The target was the UPF0301 protein DCZ13_11020 from a Porticoccaceae bacterium: MNSQKTSADTTTDCLRGQLLIAMPGLVGSTFANTVVYICEHTDKGAWGLTVNKQLGAPVSEIFDQFELGYSEYAGARPLLLGGPVHRGQGFVLHRREDDREWEATVAVDEQVNLTASRDIIEAIAADQGPSDNLIILGCAGWSAGQLEEELLANAWLTVPTDADFLFNAPFDQRVAIAAARIGVDLSQLSTSAGHA

The starting design was a 78-residue minibinder: DEEEEDEEEEFRKNMFEIFKDALERFLQELEEVKNEEELRKFLRELLAMIKVYFYPLGIYDDEFEDDYGKNGKFRFPR

Backbone model:
């Protein structure tokens, strides 16, 4: 039998396009203080992109790799670290635009597309890309049943996607803002729980 | 590191299984394809899924990151 059938998560059958917010129980793990955008969730597993961790390098490194010209502003934008696997592989999360097409785009939800083709990088470098975008290296993954078990153990909160939040909220405030959107104040938990 | 290689291999296996389920769901939309133009659009979207899951932008190769970024000769193909 598929382990998915024994899950108690009857209210969140598919988390595709949702945000995961790391709860205090993840302190000390790779995912502490993370917000993850779920790109796909099936009974065989899930994968997603962390959206609040900066890689410590500017996007100009990507533009230079592709031999592209770019403005100082465009090149100075931060690269994001999407997770611990595929760290040399690039993805672009961006706001859905019905009148624009990119070569390799998957619609994740009604507001957010995921593109993995060179054409969007070229457009962003030329200041002709979607203004709301995140350029991300690497991703996170869960095996079958793993995410569901972590949810039952209260390792994550789930929050609906909001594109304005996703593309415009300050990176260091994303965990707190996303939690507040569903009525959760994580500072109260940190103060009372002896957080480390 | 050996732990990092195990995570990468496990992720690739998981990604393959996830893709099969996503593909089955996507293929159900074929029933709504009524003409050649719609079929071409469907196939383009399928190719995009394949590219996202298995051929995303290769920017750095973890084993050859410095050579890849500095040596132009080992550039990722177009």
């Amino acid at each position: 039998m598929n382990s998915q059938k024994t899950s108690a998560d009857t209210t969140t059958d598919c988390l595709r396009g949702q945000l995961l917010i790391a709860m205090p129980g993840l302190v000390g793990s790779t995912f502490a203080n993370t917000v993850v955008y779920i790109c796909e969730h099936t009974d065989k597993g899930a994968w997603g992109l962390t959206v609040n961790k900066q890689l410590g390098a500017p996007v100009s490194e990507i533009f230079d790799q592709f031999e592209l010209g770019y403005s100082e502003y465009a090149g100075a934008r931060p690269l994001l670290l999407g997770g611990p696997v595929h760290r040399g592989q690039g993805f672009v999360l961006h706001r859905r635009e019905d009148d624009r097409e990119w070569e390799a785009t998957v619609a994740v939800d009604e507001q957010v597309n995921l593109t993995a083709s060179r054409d969007i990088i070229e457009a962003i470098a030329a200041d002709q890309g979607p203004s709301d975008n995140l350029i991300i290296l690497g991703c996170a993954g869960w095996s079958a049943g793993q995410l569901e078990e972590e949810l039952l153990a209260n390792a994550w909160l789930t929050v609906p996607t909001d594109a304005d939040f996703l593309f415009n909220a300050p990176f260091d405030q994303r965990v707190a803002i996303a939690a507040a959107r569903i009525g959760v104040d994580l500072s109260q938990l940190s103060t009372s729980a002896g957080h480390a | 590191d050996e732990e990092e290689e195990d995570e990468e291999e496990e992720f690739r296996k998981n990604m393959f299984e996830i893709f099969k389920d996503a593909l089955e769901r996507f293929l159900q939309e074929l029933e709504e394809v009524k003409n050649e133009e719609e079929l071409r659009k469907f196939l383009r979207e399928l190719l995009a899924m394949i590219k996202v899951y298995f051929y995303p932008l290769g920017i750095y190769d973890d084993e050859f990151e410095d050579d890849y970024g500095k040596n132009g000769k080992f550039r990722f193909p177009r």

The binder's first helix lay across the target's Trp47 and His86 and reached a polar edge at Glu40, Thr42 and Lys44. Its second helix met the target's Ala104, Thr105, Val106 and Phe91, and a loop reached target Ile62 and Leu137. All structures and binding outcomes here are computer predictions, not measurements. Each candidate was built on the best design so far, called the working design.

## Candidate 1

The N14I, E45R and P56L variant was expected to bind more strongly than the starting design. In the first helix, Ile14 kept the target's Ser143 and added Trp142. In the second, Leu56 kept target Phe91, exchanged Gln89 for Trp47 and made a backbone hydrogen bond to His86. Placing greasy side chains against aromatic rings plausibly helped, whereas Arg45 only came near the like-charged target Arg96. The pose also shifted, pairing the backbones of binder Ala48 and Met49 with target Thr105, so no mutation could be credited alone. This became the working design.

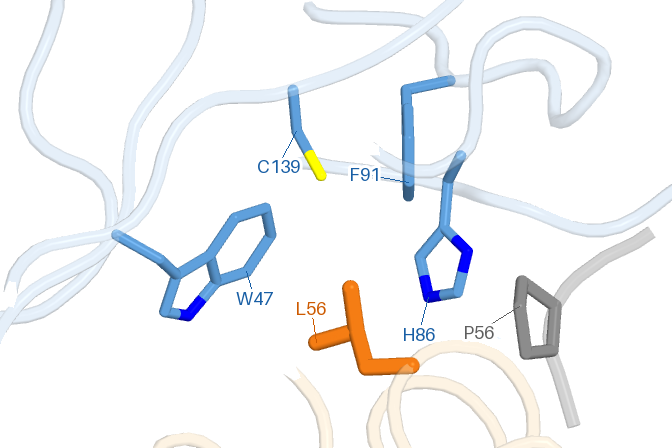
P56L near target Trp47, His86 and Phe91, with the old binder laid onto the new pose, the old side chain gray, the new one orange and target residues blue. Here and below, any dashes link polar atoms that lie close in one sampled model; the text follows the consensus of the predictions, so the two can differ.

## Candidate 2

With E8S, I18V and R78D, predicted engagement of the target was about unchanged. Ser8 gave up glutamate's hydrogen bonds to target His86, and the smaller Val18 lost target Ala46 and Trp47. Asp78, at the tail, removed a like-charge approach to target Arg118. Either the losses were minor or that relief offset them. The working design stayed.

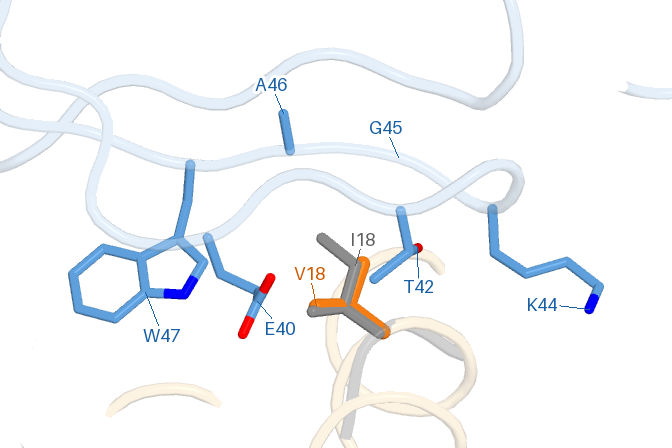
I18V near target Glu40, Gly45, Ala46 and Trp47.

## Candidate 3

The K51H, Y55M and L56K variant was predicted to bind far less strongly than the working design. His51 lost lysine's salt bridge to target Glu103, and Met55 left target Ala104 and Ala116, only grazing Gln89. Lys56 stayed against target Phe91 and hydrogen-bonded to the Ala116 backbone, but abandoned Trp47 and His86. The pose moved and the backbone pairing with target Thr105 disappeared. A charge in leucine's aromatic surroundings was a plausible cause, though not an isolated one. The candidate was dropped.

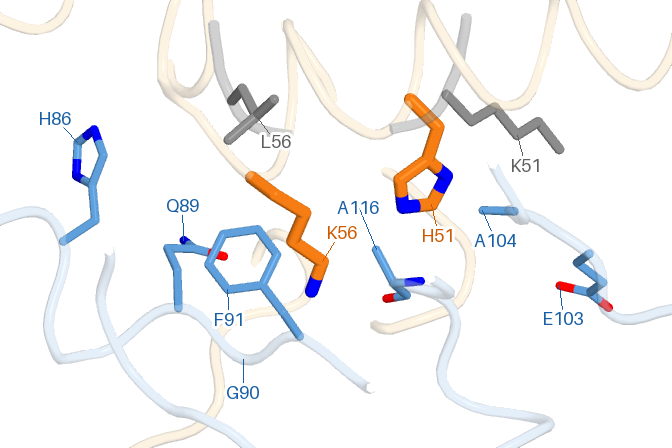
L56K and K51H near target His86, Phe91, Glu103, Ala104 and Ala116.

## Candidate 4

The binder bearing E8Y, M49T and Y55F performed like the working design in the prediction. Tyr8 rested against target His86 without hydrogen bonds, and Thr49 kept target Val106 but lost the backbone bond to Thr105. Phe55 retained target Ala104 and Ala116 while adding Gln89, Ser117 and a backbone bond to His86, suggesting that tyrosine's hydroxyl was dispensable. Nothing was carried forward.

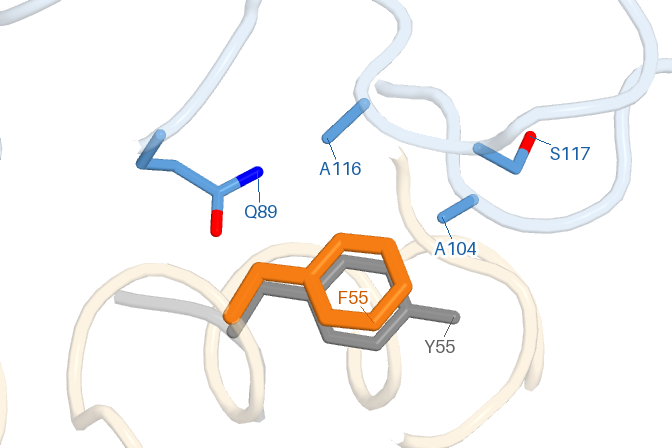
Y55F near target Gln89, Ala104, Ala116 and Ser117.

## Candidate 5

For A48G, F74I and R75Y, the predicted binding outlook was neutral. Gly48 lost its backbone bond to target Thr105. In the binder's late loop, Ile74 kept the hydrophobic target residues Ile62 and Leu137, and Tyr75 preserved backbone bonds to target Gly88 and Gly90. Those bonds need no particular side chain, which may explain the tolerance. The working design was retained.

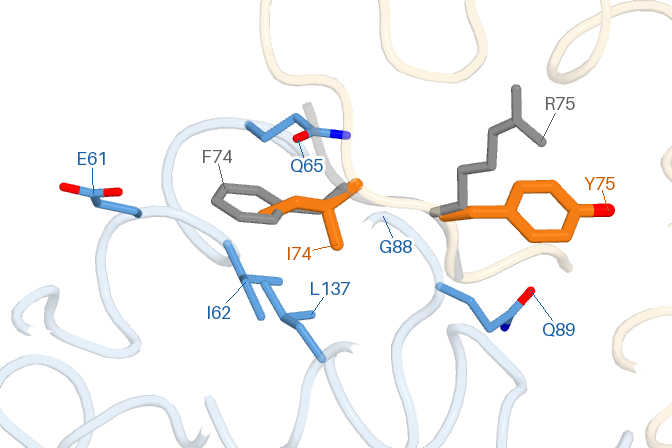
F74I and R75Y near target Ile62, Gln65, Gly88, Gln89 and Leu137.

## Candidate 6

The E8T, M15V and L56E variant was expected to bind more weakly than the working design. Thr8 touched target His86 without hydrogen bonding, and the shorter Val15 no longer reached target Trp47. Glu56 kept leucine's contacts but put a carboxylate against target Trp47 and Phe91, where shedding water would be costly. Since position 8 had tolerated other mutations, the changes around Trp47 were the likelier cause. The set was discarded.

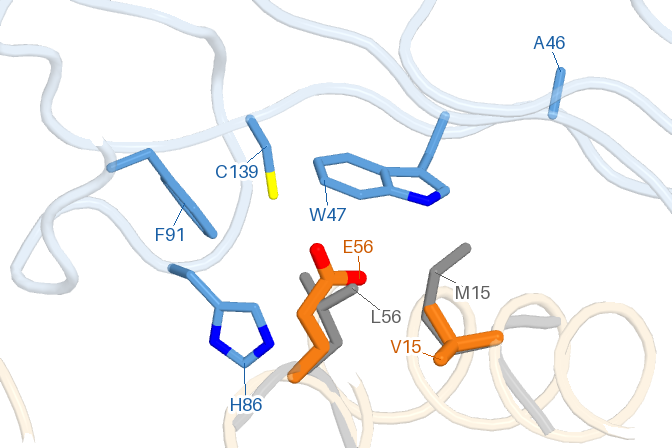
L56E and M15V near target Trp47, His86 and Phe91.

## Candidate 7

Modelled engagement waned with A48G, K51A and Y68F. Gly48 again loosened from target Thr105, Ala51 lost the salt bridge to target Glu103, and Phe68, in the third helix, slipped off target Phe66. A48G had been tolerated in candidate 5, so suspicion fell on the other mutations, particularly the lost charge pair, which candidate 3 had also lacked. None was kept.

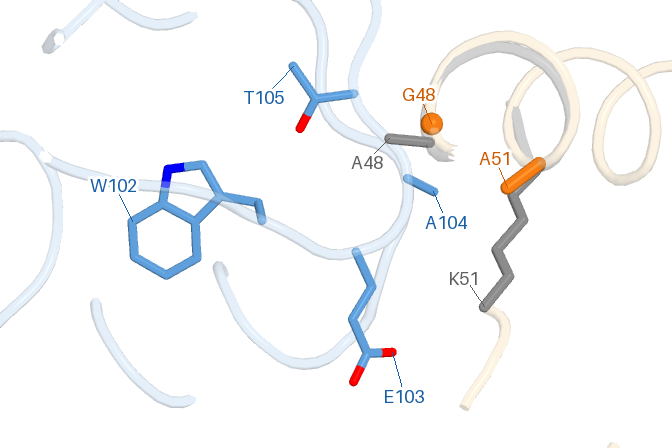
A48G and K51A near target Glu103, Ala104 and Thr105.

## Candidate 8

The I14F, V52I and Y68A variant was computed to bind less strongly than the working design. Phe14 added target Gly141 to Trp142 and Ser143, while Ile52 touched the same target stretch as valine, Ala104 to Val106. Ala68 lost target Phe66, and binder Glu8 lost its packing against target His86. The larger side chains may have fitted less comfortably, but the contacts did not settle the cause. The working design stood.

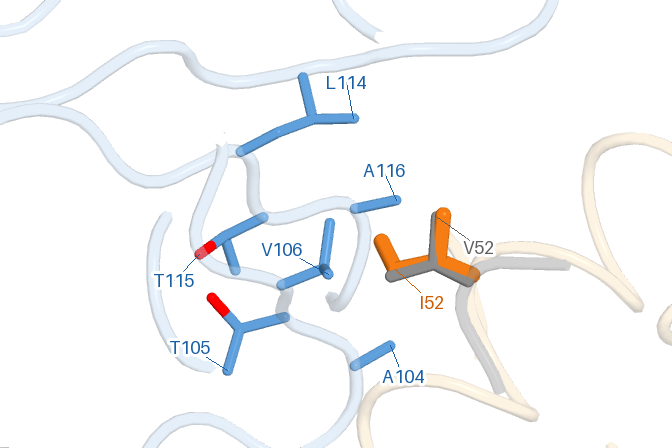
V52I near target Ala104, Thr105 and Val106.

## Candidate 9

The binder bearing I14L, V52I and D66E underperformed the working design in the model. Leu14 kept target Trp142 but traded Ser143 for Gly45 and Gly141. Ile52 spread to target Thr115 and Ala116, Glu66 made no lasting contact, and binder Leu56 lost its backbone bond to target His86. Crowding by the extra carbon at 52 would fit both this candidate and the previous one, although both also replaced Ile14. These mutations were set aside.

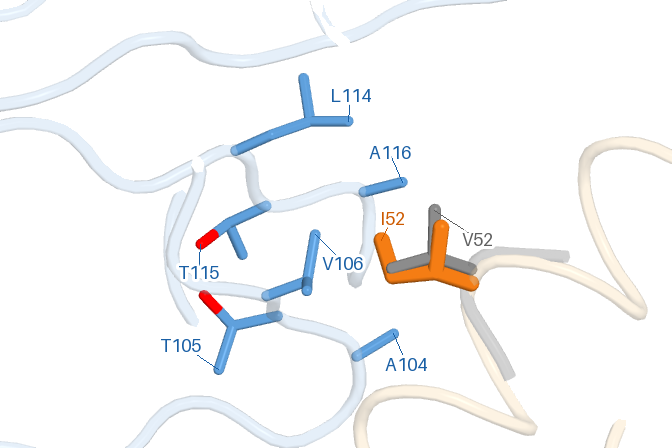
V52I near target Ala104, Thr105, Val106, Thr115 and Ala116.

## Candidate 10

For K73R, F74A and R75N, the predicted outlook was neutral. Arg73 lay against target Gln65 in place of a backbone bond, and Ala74 kept target Leu137 but lost Glu61 and Ile62. Asn75 maintained the backbone bonds to target Gly88 and Gly90. That even the aromatic ring could go suggested these loop side chains contributed little. The working design was unchanged.

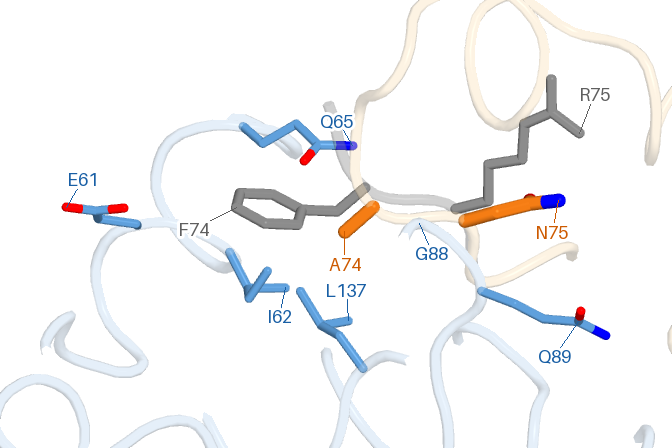
F74A and R75N near target Glu61, Ile62, Gln65, Gly88 and Leu137.

## Candidate 11

The R25Q, R45Y and Y60N variant was expected to show weaker binding than the working design. Gln25 escaped the like-charged target Arg16 but forfeited the salt bridge to Glu40, and binder Asp21 lost its hydrogen bond to target Thr42. Tyr45 merely brushed target Arg96, while Asn60 lost tyrosine's hydrogen bond to target Gln89. The lost polar pairings apparently outweighed any relief of repulsion, and the candidate was dropped.

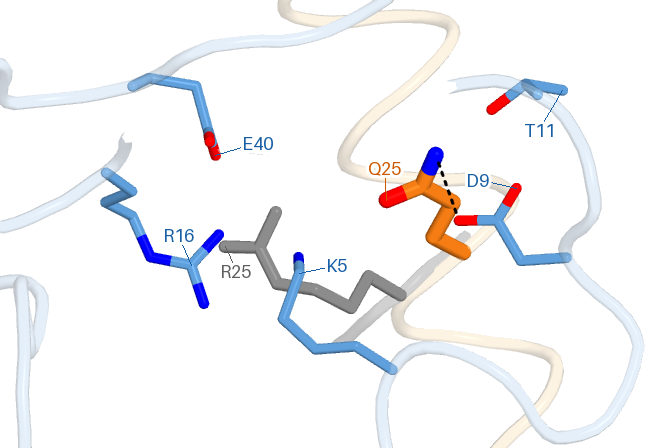
R25Q near target Arg16 and Glu40.

## Candidate 12

Predicted engagement held steady with E8L, Y53F and K73Y. Leu8 touched target His86 without hydrogen bonds, and Phe53, lacking a hydroxyl, lost its bond to target Trp47. Tyr73 moved from target Gln65 to Ala104 and Ala116, as the loop formed backbone bonds with target Ala116 and Arg118. The new arrangement may have compensated for the losses, but it was not adopted.

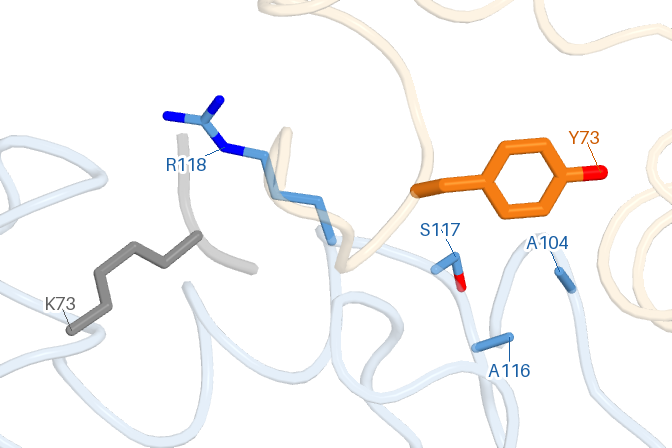
K73Y near target Ala104, Ala116, Ser117 and Arg118, with the old binder laid onto the new pose.

## Candidate 13

The Y68R, K73R and R78P variant was predicted to bind about as strongly as the working design. Arg68 lost target Phe66, Pro78 removed the like-charge approach to target Arg118, and Arg73 switched from target Gln65 to a hydrogen bond with Gln89. The loop again paired with the target backbone at Ala116 and Arg118, suggesting it had several comparable resting places. The working design remained.

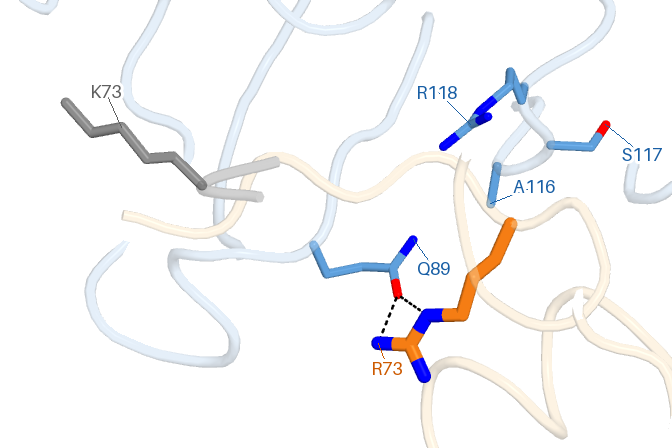
K73R near target Gln89, Ala116 and Arg118, with the old binder laid onto the new pose.

## Candidate 14

The binder bearing A22V, M49T and Y55K outperformed the working design in the prediction. Val22 settled against target Glu40, which alanine had only skimmed. Thr49 kept target Val106 without the backbone bond to Thr105. Lys55 kept target Ala116 and exchanged Ala104 for Gln89, a polar neighbour suited to a long, charged side chain. Because M49T had appeared in the neutral candidate 4, better filling at 22 or the lysine at 55 seemed the likelier source of the gain. All three were carried forward.

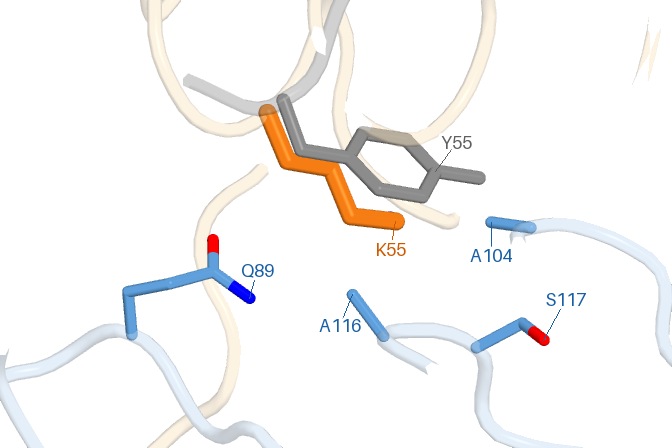
Y55K near target Gln89, Ala104 and Ala116.

## Candidate 15

For R12Q, I18V and E36P, the predicted outlook against the new working design was neutral. Gln12, like arginine, only grazed target His86, and position 36 stayed clear of the target. Val18 kept target Gly45 but lost Lys44 and Ala46, so shortening this side chain again seemed tolerable. The mutations were not kept.

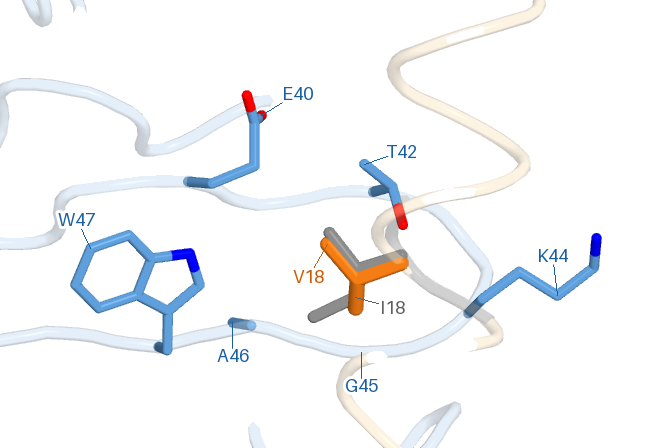
I18V near target Lys44, Gly45 and Ala46.

## The final design and what the target favors

Candidate 14 was the best overall, combining N14I, A22V, E45R, M49T, Y55K and P56L. It had a confidently modelled interface and was predicted to bind far better than the start.

Its sequence was: DEEEEDEEEEFRKIMFEIFKDVLERFLQELEEVKNEEELRKFLRRLLATIKVYFKLLGIYDDEFEDDYGKNGKFRFPR

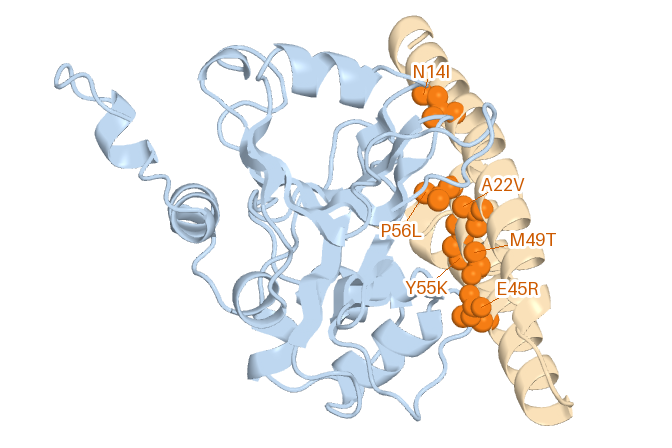
The final complex, with the target pale blue, the binder pale orange and side chains that differ from the start as orange spheres.

Mutations always came in groups, so these preferences remain inferences. The predictions favored a hydrophobic centre, with binder Leu56 against target Trp47 and Phe91, Met15 reaching Trp47, and Ile14 against Trp142. Binder Phe11, never varied, covered target Val85, His86 and Cys139. Compact side chains suited binder positions 22 and 52, with valine against target Glu40 and the Ala104 to Val106 stretch, respectively.

Around that centre, the predictions favored positive charges at binder positions 25 and 51, pairing with target Glu40 and Glu103, and accommodated lysine at 55 beside target Gln89. Binder positions 8, 73 to 75 and 78 accepted varied side chains, and 18 accepted isoleucine or valine. The changes to avoid, on these predictions, were a charge of either sign at 56, shortening Met15, enlarging Val52 while replacing Ile14, and giving up either the Glu40 or the Glu103 salt bridge.